# Binder substitutions against Ribonuclease P protein component 2

The target is Ribonuclease P protein component 2, from Archaea.

Target sequence: MDYSFSVNNMKGKIKPLLPSLRERKRYLAYEVMSKYKFNDAVHVNKVILDAAKEFLGSMGMANAGILALNDKWDKELQRGLLRVNNKHVNNLKASLIFVKNIDGKEAIIKSVGASGILKKTEQNYFN

Starting binder sequence: NEIEEIAKKFAKKLKKDGSIEEFKKRIDVVFDDDDDDDDDDDDDAGFLKSLLLEVVEILVEEQ

Predicted structure:
Amino acid sequence: MDYSFSVNNMKGKIKPLLPSLRERKRYLAYEVMSKYKFNDAVHVNKVILDAAKEFLGSMGMANAGILALNDKWDKELQRGLLRVNNKHVNNLKASLIFVKNIDGKEAIIKSVGASGILKKTEQNYFN
Amino acid sequence: NEIEEIAKKFAKKLKKDGSIEEFKKRIDVVFDDDDDDDDDDDDDAGFLKSLLLEVVEILVEEQ
């Protein structure tokens, strides 16, 4: 009895029969408004994501699909980028209102703008 | 609808937070009026800002 027959049949056989369902993504540019300068993008984005989780709850956060793009932090502009599912951009924007400080330093997170294309968002809001 | 649900969540959190009038300034800052050149949800963002400001005004008057 050939056990390798079944294993070989699994290799490379399953292709998606449907086009991959594309979840639409938006790239939200935000700016940290503060008299302090923040240099740790990972921490800044963690504070934002924690506020979003508190506002949206666990299910809402799972549905929002928020990805912090830490490598896009601009220290001079104090701007960052978040990727979010298109249907949840407004949920993310609303949650920013509840960020009051970062490490005890007063801050307000401004929604600068959003678009569906990363390069366009960078060109519009990081130049 | 999505905007109404966001406003309900916002109102609930404001009531718990207890510093309702303070958030009026934050809404003005967070919701910049800059338009995106994508046609998705741009009008909704401006409508959301106005609705959240209205929620704050109502809740401040109820205090």

Every structure and every effect on binding described here is computed; none has been measured in an experiment.

## F10L

This mutant replaces the phenylalanine at position 10 of the binder with leucine. F10 sits in helix 1, where its ring rests against F55, I97 and F98 of the target, a largely greasy and aromatic patch.

Should the binder carry F10L, its affinity for the target is predicted to fall, and the parent sequence stays as it was. The model doesn't settle on a reliable placement for the mutant, so no new contacts can be read. Leucine is still hydrophobic, but it is smaller and has no ring, which probably leaves this aromatic patch less well covered.

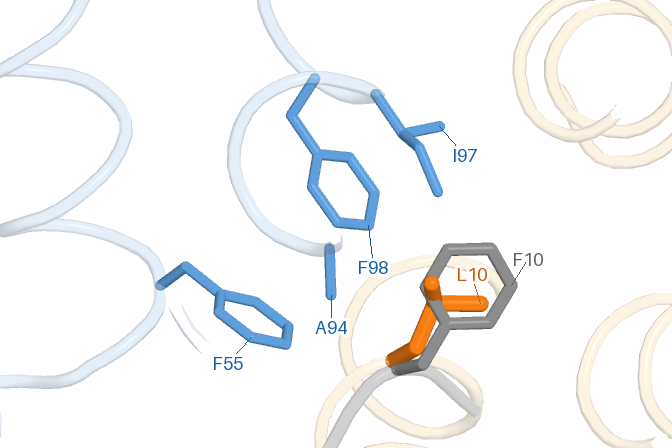
Close-up of F10L laid onto the parent's pose, with the old side chain in gray, the new one in orange and the target's F55, A94, I97 and F98 in blue. Only one of the repeated predictions is pictured each time, with dashes for its possible hydrogen bonds; the description keeps to bonds found in a majority of the models.

## R26W

Here the binder's R26, in helix 2, becomes tryptophan. The arginine side chain hydrogen-bonds to the target's backbone at V99 and A107, and it also lies against K100.

Let's talk about R26W. It is predicted to hurt binding to the target, so the parent sequence is kept. The modelled complex is too uncertain to show what W26 touches. A likely reason is that tryptophan, bulky and mostly nonpolar, cannot replace the hydrogen bonds that arginine makes.

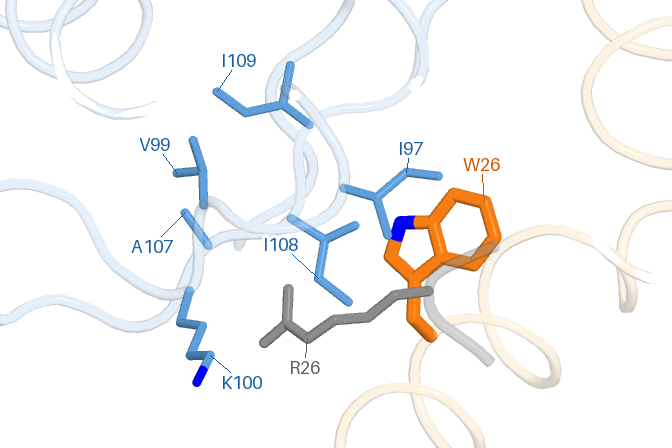
Close-up of R26W with the target's I97, V99, K100, A107, I108 and I109.

## K9W

K9 is in helix 1, one residue before F10. Its side chain lies along the target's F55. The substitution puts a tryptophan there.

For binding to the target, K9W is predicted to be detrimental, and it is not carried forward. No dependable arrangement emerges for the mutant, so the fate of the F55 contact is unknown. An aromatic residue beside a phenylalanine sounds attractive, but the change also removes a positive charge and adds a great deal of bulk. Either could be the cause.

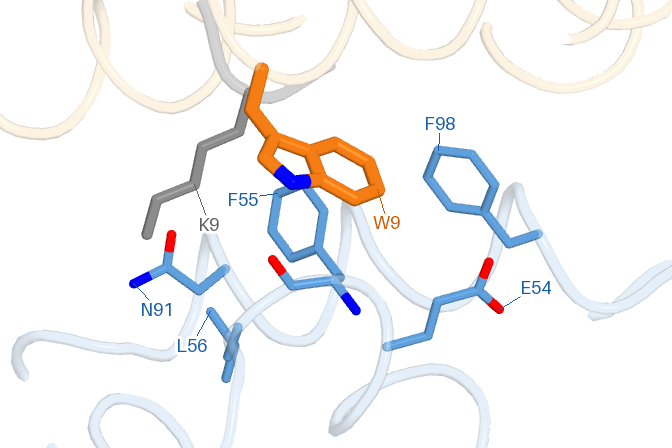
Close-up of K9W with the target's E54, F55, L56, N91 and F98.

## F10R

This mutant returns to position 10, where the parent's phenylalanine covers the target's F55, I97 and F98. The new residue is arginine, which is long and positively charged.

In the F10R variant, the binder's hold on the target is predicted to be much weaker. The parent sequence remains F10. Again the model offers no firm pose to examine. The probable problem is polarity: a charged group is a poor substitute for a ring against a hydrophobic surface.

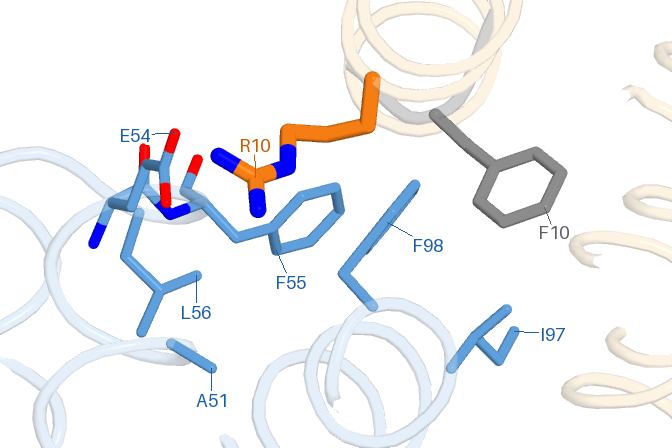
Close-up of F10R laid onto the parent's pose, with the target's A51, E54, F55, L56, I97 and F98.

## R26Q

The binder's R26 changes again, this time to glutamine. In the parent sequence its side chain hydrogen-bonds to the target's backbone at V99 and A107 and lies against K100.

Should the binder carry R26Q, its affinity for the target is expected to fall sharply, so the arginine stays. The mutant's position on the target can't be trusted, and no replacement contacts can be named. Glutamine can form hydrogen bonds, but it is shorter than arginine and uncharged, so it may not reach or hold the same partners.

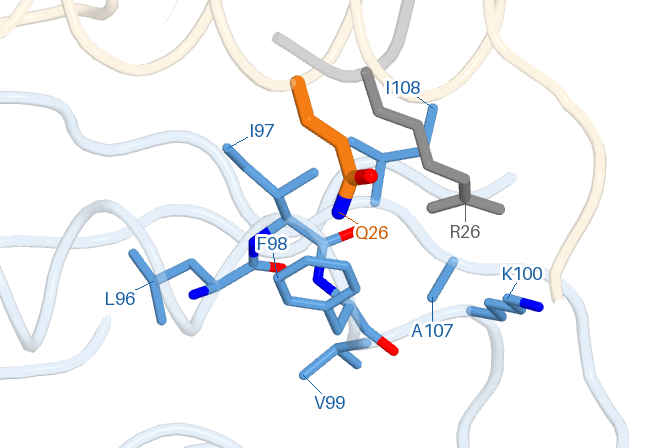
Close-up of R26Q laid onto the parent's pose, with the target's L96, I97, F98, V99, K100, A107 and I108.

## E2P

E2 lies near the start of helix 1, at the edge of the interface. It makes only glancing contact with the target's K87, H88, N90 and N91. The substitution is proline.

Let's talk about E2P. It isn't predicted to change binding to the target by any meaningful amount, and the parent sequence keeps its glutamate. P2 has no lasting contact with the target. The old contacts were slight, so there was probably little to lose.

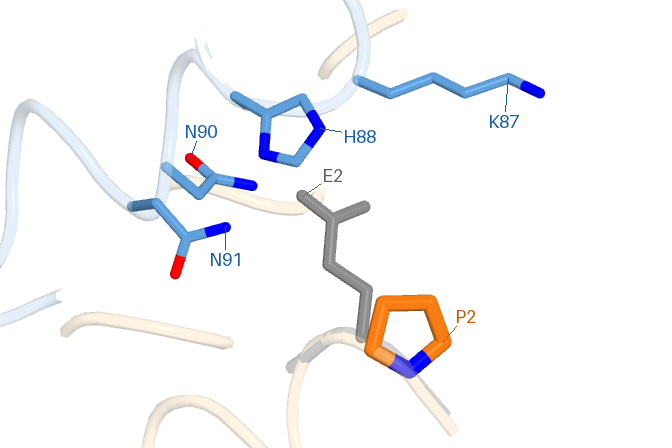
Close-up of E2P with the target's K87, H88, N90 and N91.

## K9Y

K9 of the binder, whose side chain lies along the target's F55, is changed to tyrosine. Tyrosine is aromatic, like tryptophan, but smaller, and it carries a hydroxyl group.

For binding to the target, K9Y is predicted to be strongly detrimental, and lysine is retained. The model can't place this complex with any assurance. As with tryptophan at this position, the positive charge and flexible chain of lysine are gone, and a rigid ring stands in their place. That shared change is a plausible explanation.

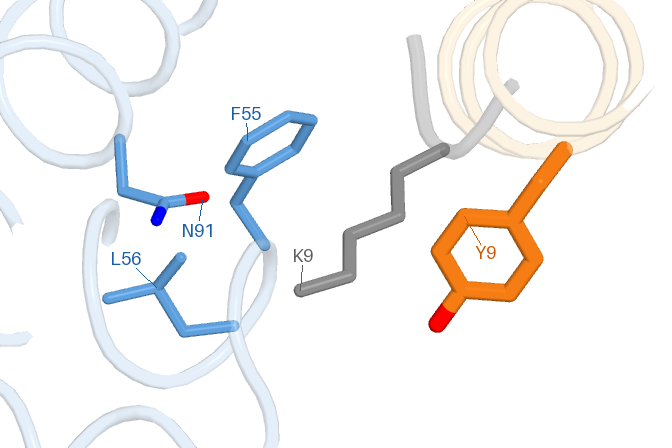
Close-up of K9Y laid onto the parent's pose, with the target's F55, L56 and N91.

## D36G

D36 belongs to the long run of aspartates in the loop after helix 2. It forms a salt bridge with R26 of the target. Glycine removes the side chain altogether.

In the D36G variant, the binder's hold on the target is predicted to be stronger, so D36G joins the parent sequence. G36 has no steady contact with the target, and a neighboring salt bridge, from the binder's D38 to the target's K120, disappears as well. The contacts therefore don't explain the gain. One possibility is that removing a negative charge eases repulsion within the crowded aspartate loop.

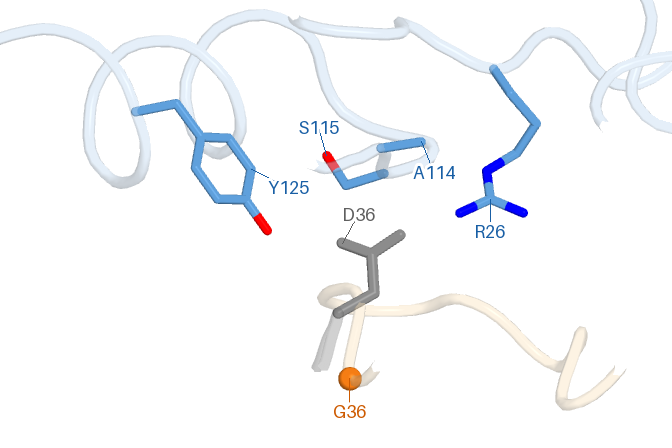
Close-up of D36G with the target's R26, A114, S115 and Y125.

## F31P

F31 is in helix 2, where its ring contacts K93 and I97 of the target. This mutant, built on the parent sequence that now contains G36, replaces it with proline.

Should the binder carry F31P, its affinity for the target is predicted to drop steeply. The parent sequence keeps F31. No credible pose is available for the mutant. Proline takes away the large ring and also tends to disrupt helices, so both the contact and the helix presenting it may suffer.

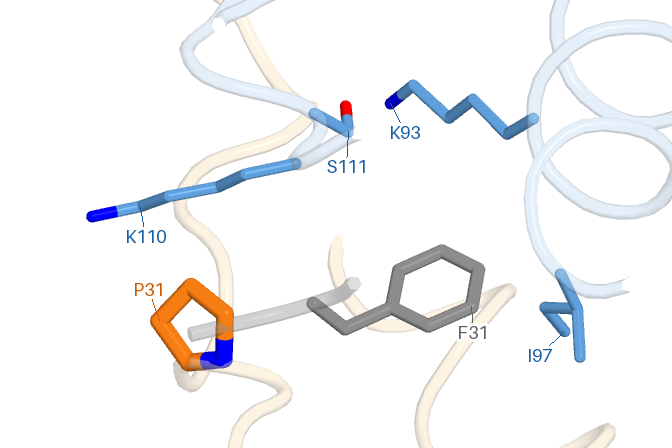
Close-up of F31P laid onto the parent's pose, with the target's K93, I97, K110 and S111.

## F10Y

Position 10 now takes tyrosine, which differs from phenylalanine only by a hydroxyl group. The parent's F10 covers the target's F55, I97 and F98.

Let's talk about F10Y. It is predicted to hurt binding to the target badly, and phenylalanine stays. The modelled placement is too doubtful to interpret in detail. Because tyrosine keeps the ring, the added polar group is the likely source of trouble on this hydrophobic patch.

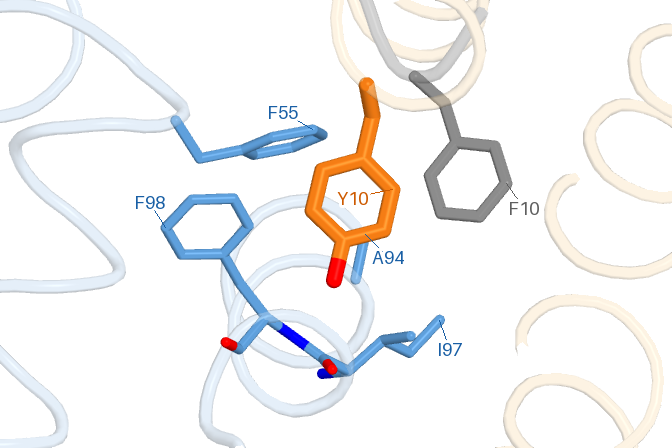
Close-up of F10Y with the target's F55, A94, I97 and F98.

## L48H

L48 sits in helix 3 and rests against N90 of the target. The substitution is histidine, which has a ring but is polar.

For binding to the target, L48H is predicted to be highly detrimental, so it is dropped. The model gives no secure view of where H48 ends up. Losing a purely hydrophobic side chain probably matters here, although a single contact with an asparagine doesn't account for so large an effect.

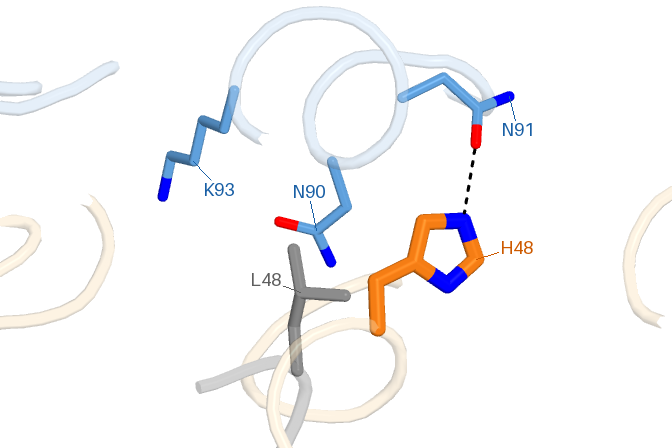
Close-up of L48H with the target's N90, N91 and K93.

## I6A

I6 is in helix 1, one turn before F10, and it lies against N90 and N91 of the target. Alanine cuts its side chain down to a single methyl group.

In the I6A variant, the binder's hold on the target is predicted to be far weaker, and the parent sequence keeps I6. The complex can't be modelled with confidence, so no contacts can be assigned to A6. The small side chain probably fills too little of the space beside the two asparagines.

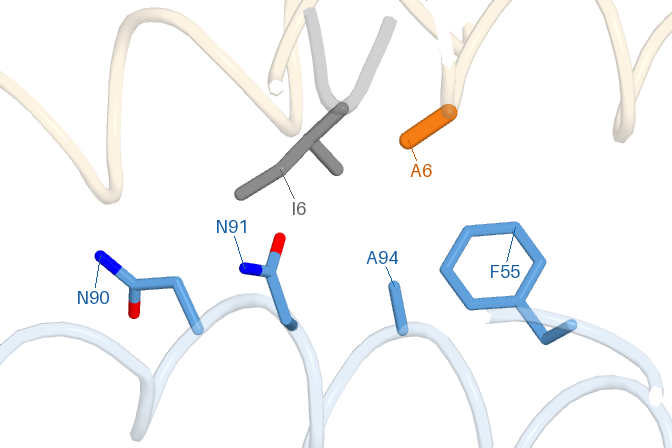
Close-up of I6A with the target's F55, N90, N91 and A94.

## I6V

The same position is now changed to valine, which is only one carbon smaller than isoleucine and still branched. The parent's I6 touches the target's N90 and N91.

Should the binder carry I6V, its affinity for the target is predicted to rise substantially, so V6 enters the parent sequence alongside G36. V6 still lies against N90 and N91. Elsewhere, the binder's E2 now contacts K87, F31 reaches S111 and D33 forms a salt bridge with K110, while I3 loses its contact with N90. A slightly smaller side chain may let the helix settle better, which would fit these distant gains.

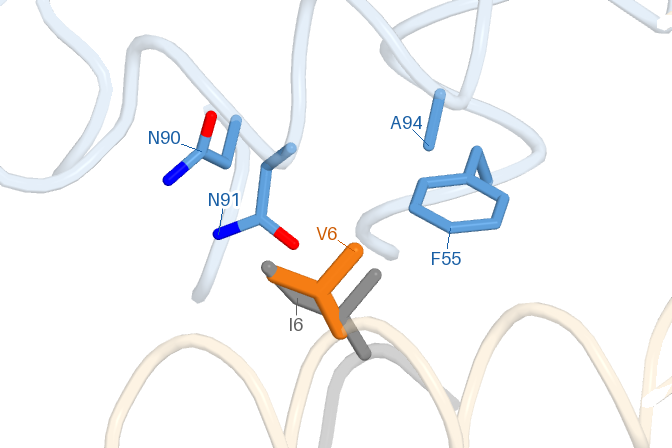
Close-up of I6V with the target's F55, N90, N91 and A94.

## L14K

L14 is in helix 1, one turn after F10, and it touches the target's F98. The substitution is lysine.

Let's talk about L14K. It is predicted to weaken binding to the target severely, and the parent sequence is unchanged. No believable pose comes out of the model for K14. A positive charge in place of a greasy side chain is probably unwelcome against a phenylalanine.

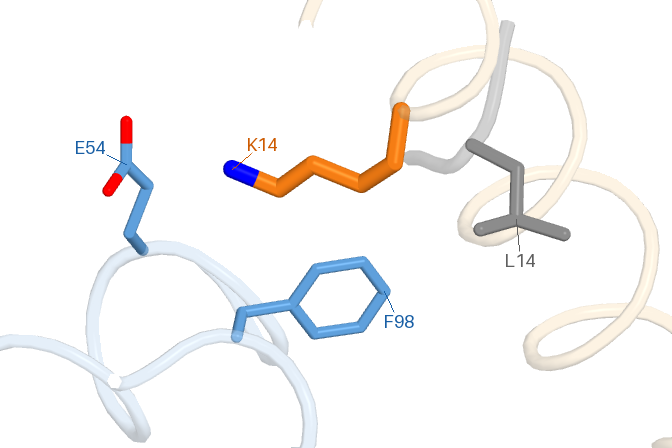
Close-up of L14K laid onto the parent's pose, with the target's E54 and F98.

## D37L

D37 is in the aspartate loop, where it contacts R26 of the target and forms a salt bridge with it. Leucine removes the charge.

For binding to the target, D37L is predicted to be neutral, and it isn't carried forward. L37 only brushes A114. The binder's D38 takes up a salt bridge with the target's R26, and D17 gains one with K100. Against that, K13 loses its contact with E54, and D35 loses both a backbone hydrogen bond with V112 and its contact with Y125. The replacement salt bridge from D38 may be why the loss is tolerated.

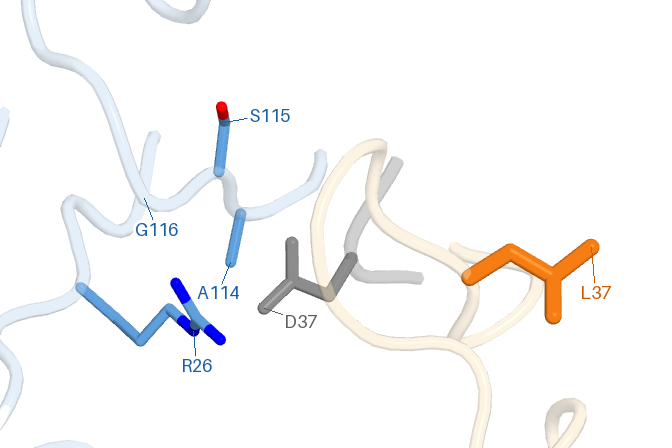
Close-up of D37L with the target's R26, A114, S115 and G116.

## V30A

V30 is in helix 2. Its side chain meets the target's I97, and its backbone hydrogen-bonds with the backbone of S111. Alanine is smaller but still nonpolar.

In the V30A variant, the binder's hold on the target is predicted to be much weaker, so valine is kept. A30 still touches I97, but the backbone bond with S111 is gone. E2 loses K87, and V6 loses both N90 and N91. New contacts appear from D17 to K100, K25 to I108 and the R26 side chain to the backbone of A107, apparently without making up the difference. Alanine's smaller surface against I97 is a likely cause.

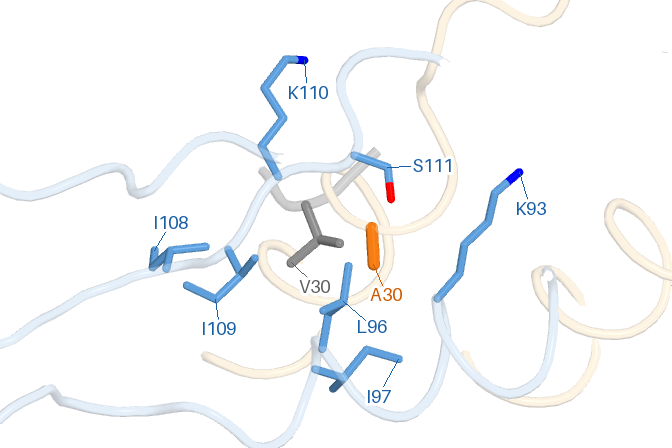
Close-up of V30A with the target's K93, L96, I97, I108, I109, K110 and S111.

## L52M

L52 is in helix 3 and makes only light contact with A94 and I97 of the target. The substitution is methionine, which is also hydrophobic but longer and more flexible.

Should the binder carry L52M, its affinity for the target is predicted to fall heavily, and the parent sequence keeps L52. M52 actually makes firmer contact with A94 and I97. Meanwhile, F31 loses S111, D35 loses Y125 and G36 loses a backbone hydrogen bond with A114. The local contacts don't explain the decline, though those losses elsewhere are consistent with it.

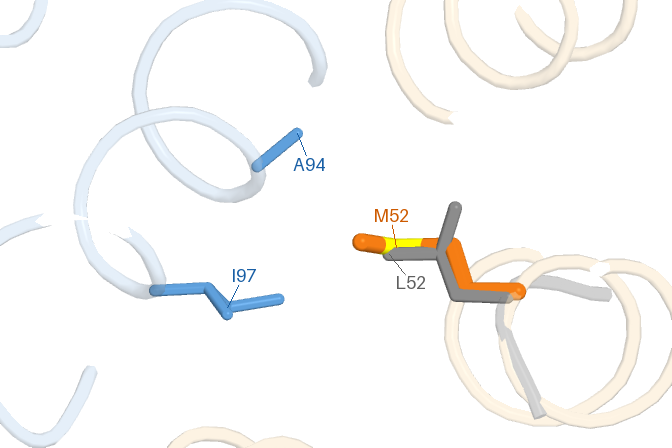
Close-up of L52M with the target's A94 and I97.

## The resulting design

The best design overall is the starting sequence with two substitutions, D36G and I6V. It is predicted to bind far better than the start.

Final binder sequence: NEIEEVAKKFAKKLKKDGSIEEFKKRIDVVFDDDDGDDDDDDDDAGFLKSLLLEVVEILVEEQ

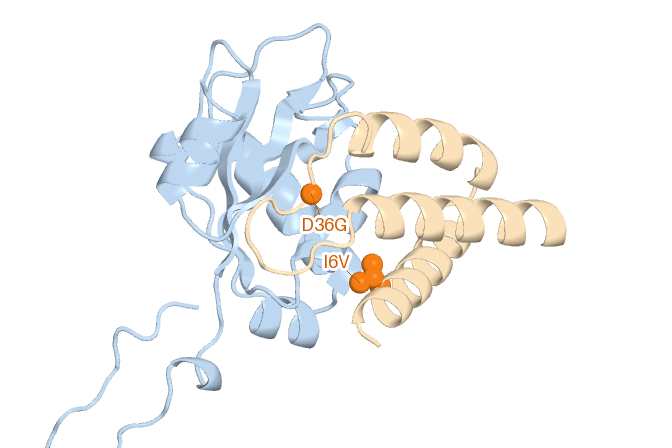
The whole final complex, with the target in pale blue, the binder in pale orange and the side chains that differ from the start shown as orange spheres.

## What this target wants from a binder

The predictions favor a hydrophobic core facing the target's F55, I97 and F98. Position 10 is its clearest requirement: phenylalanine is preferred to leucine, tyrosine and arginine, so the side chain should be both aromatic and free of polar groups. L14, V30 and F31 support the same surface. Avoid a charge at 14, a smaller side chain at 30 and proline at 31.

Beside the target's N90 and N91, size appears to matter finely. Valine at position 6 is favored over isoleucine, and alanine is strongly disfavored. In helix 3, leucine is the better choice at 48 than histidine and at 52 than methionine, though the contacts explain neither result fully.

Two basic residues are also worth keeping. Lysine at position 9 is preferred to either aromatic tried there. Arginine at 26 is preferred to tryptophan and glutamine, even though in the final model it rests on the target's I97 instead of making its earlier hydrogen bonds.

The acidic loop faces basic target residues, including R26, K93, K110 and K120, so some negative charge makes sense there. Not every aspartate is needed: glycine is favored at 36, and leucine is tolerated at 37. The loop's other aspartates weren't varied, so their individual worth remains open. Position 2 tolerates proline in the starting design, but that change wasn't retested after I6V, when E2 gained a firmer contact with K87.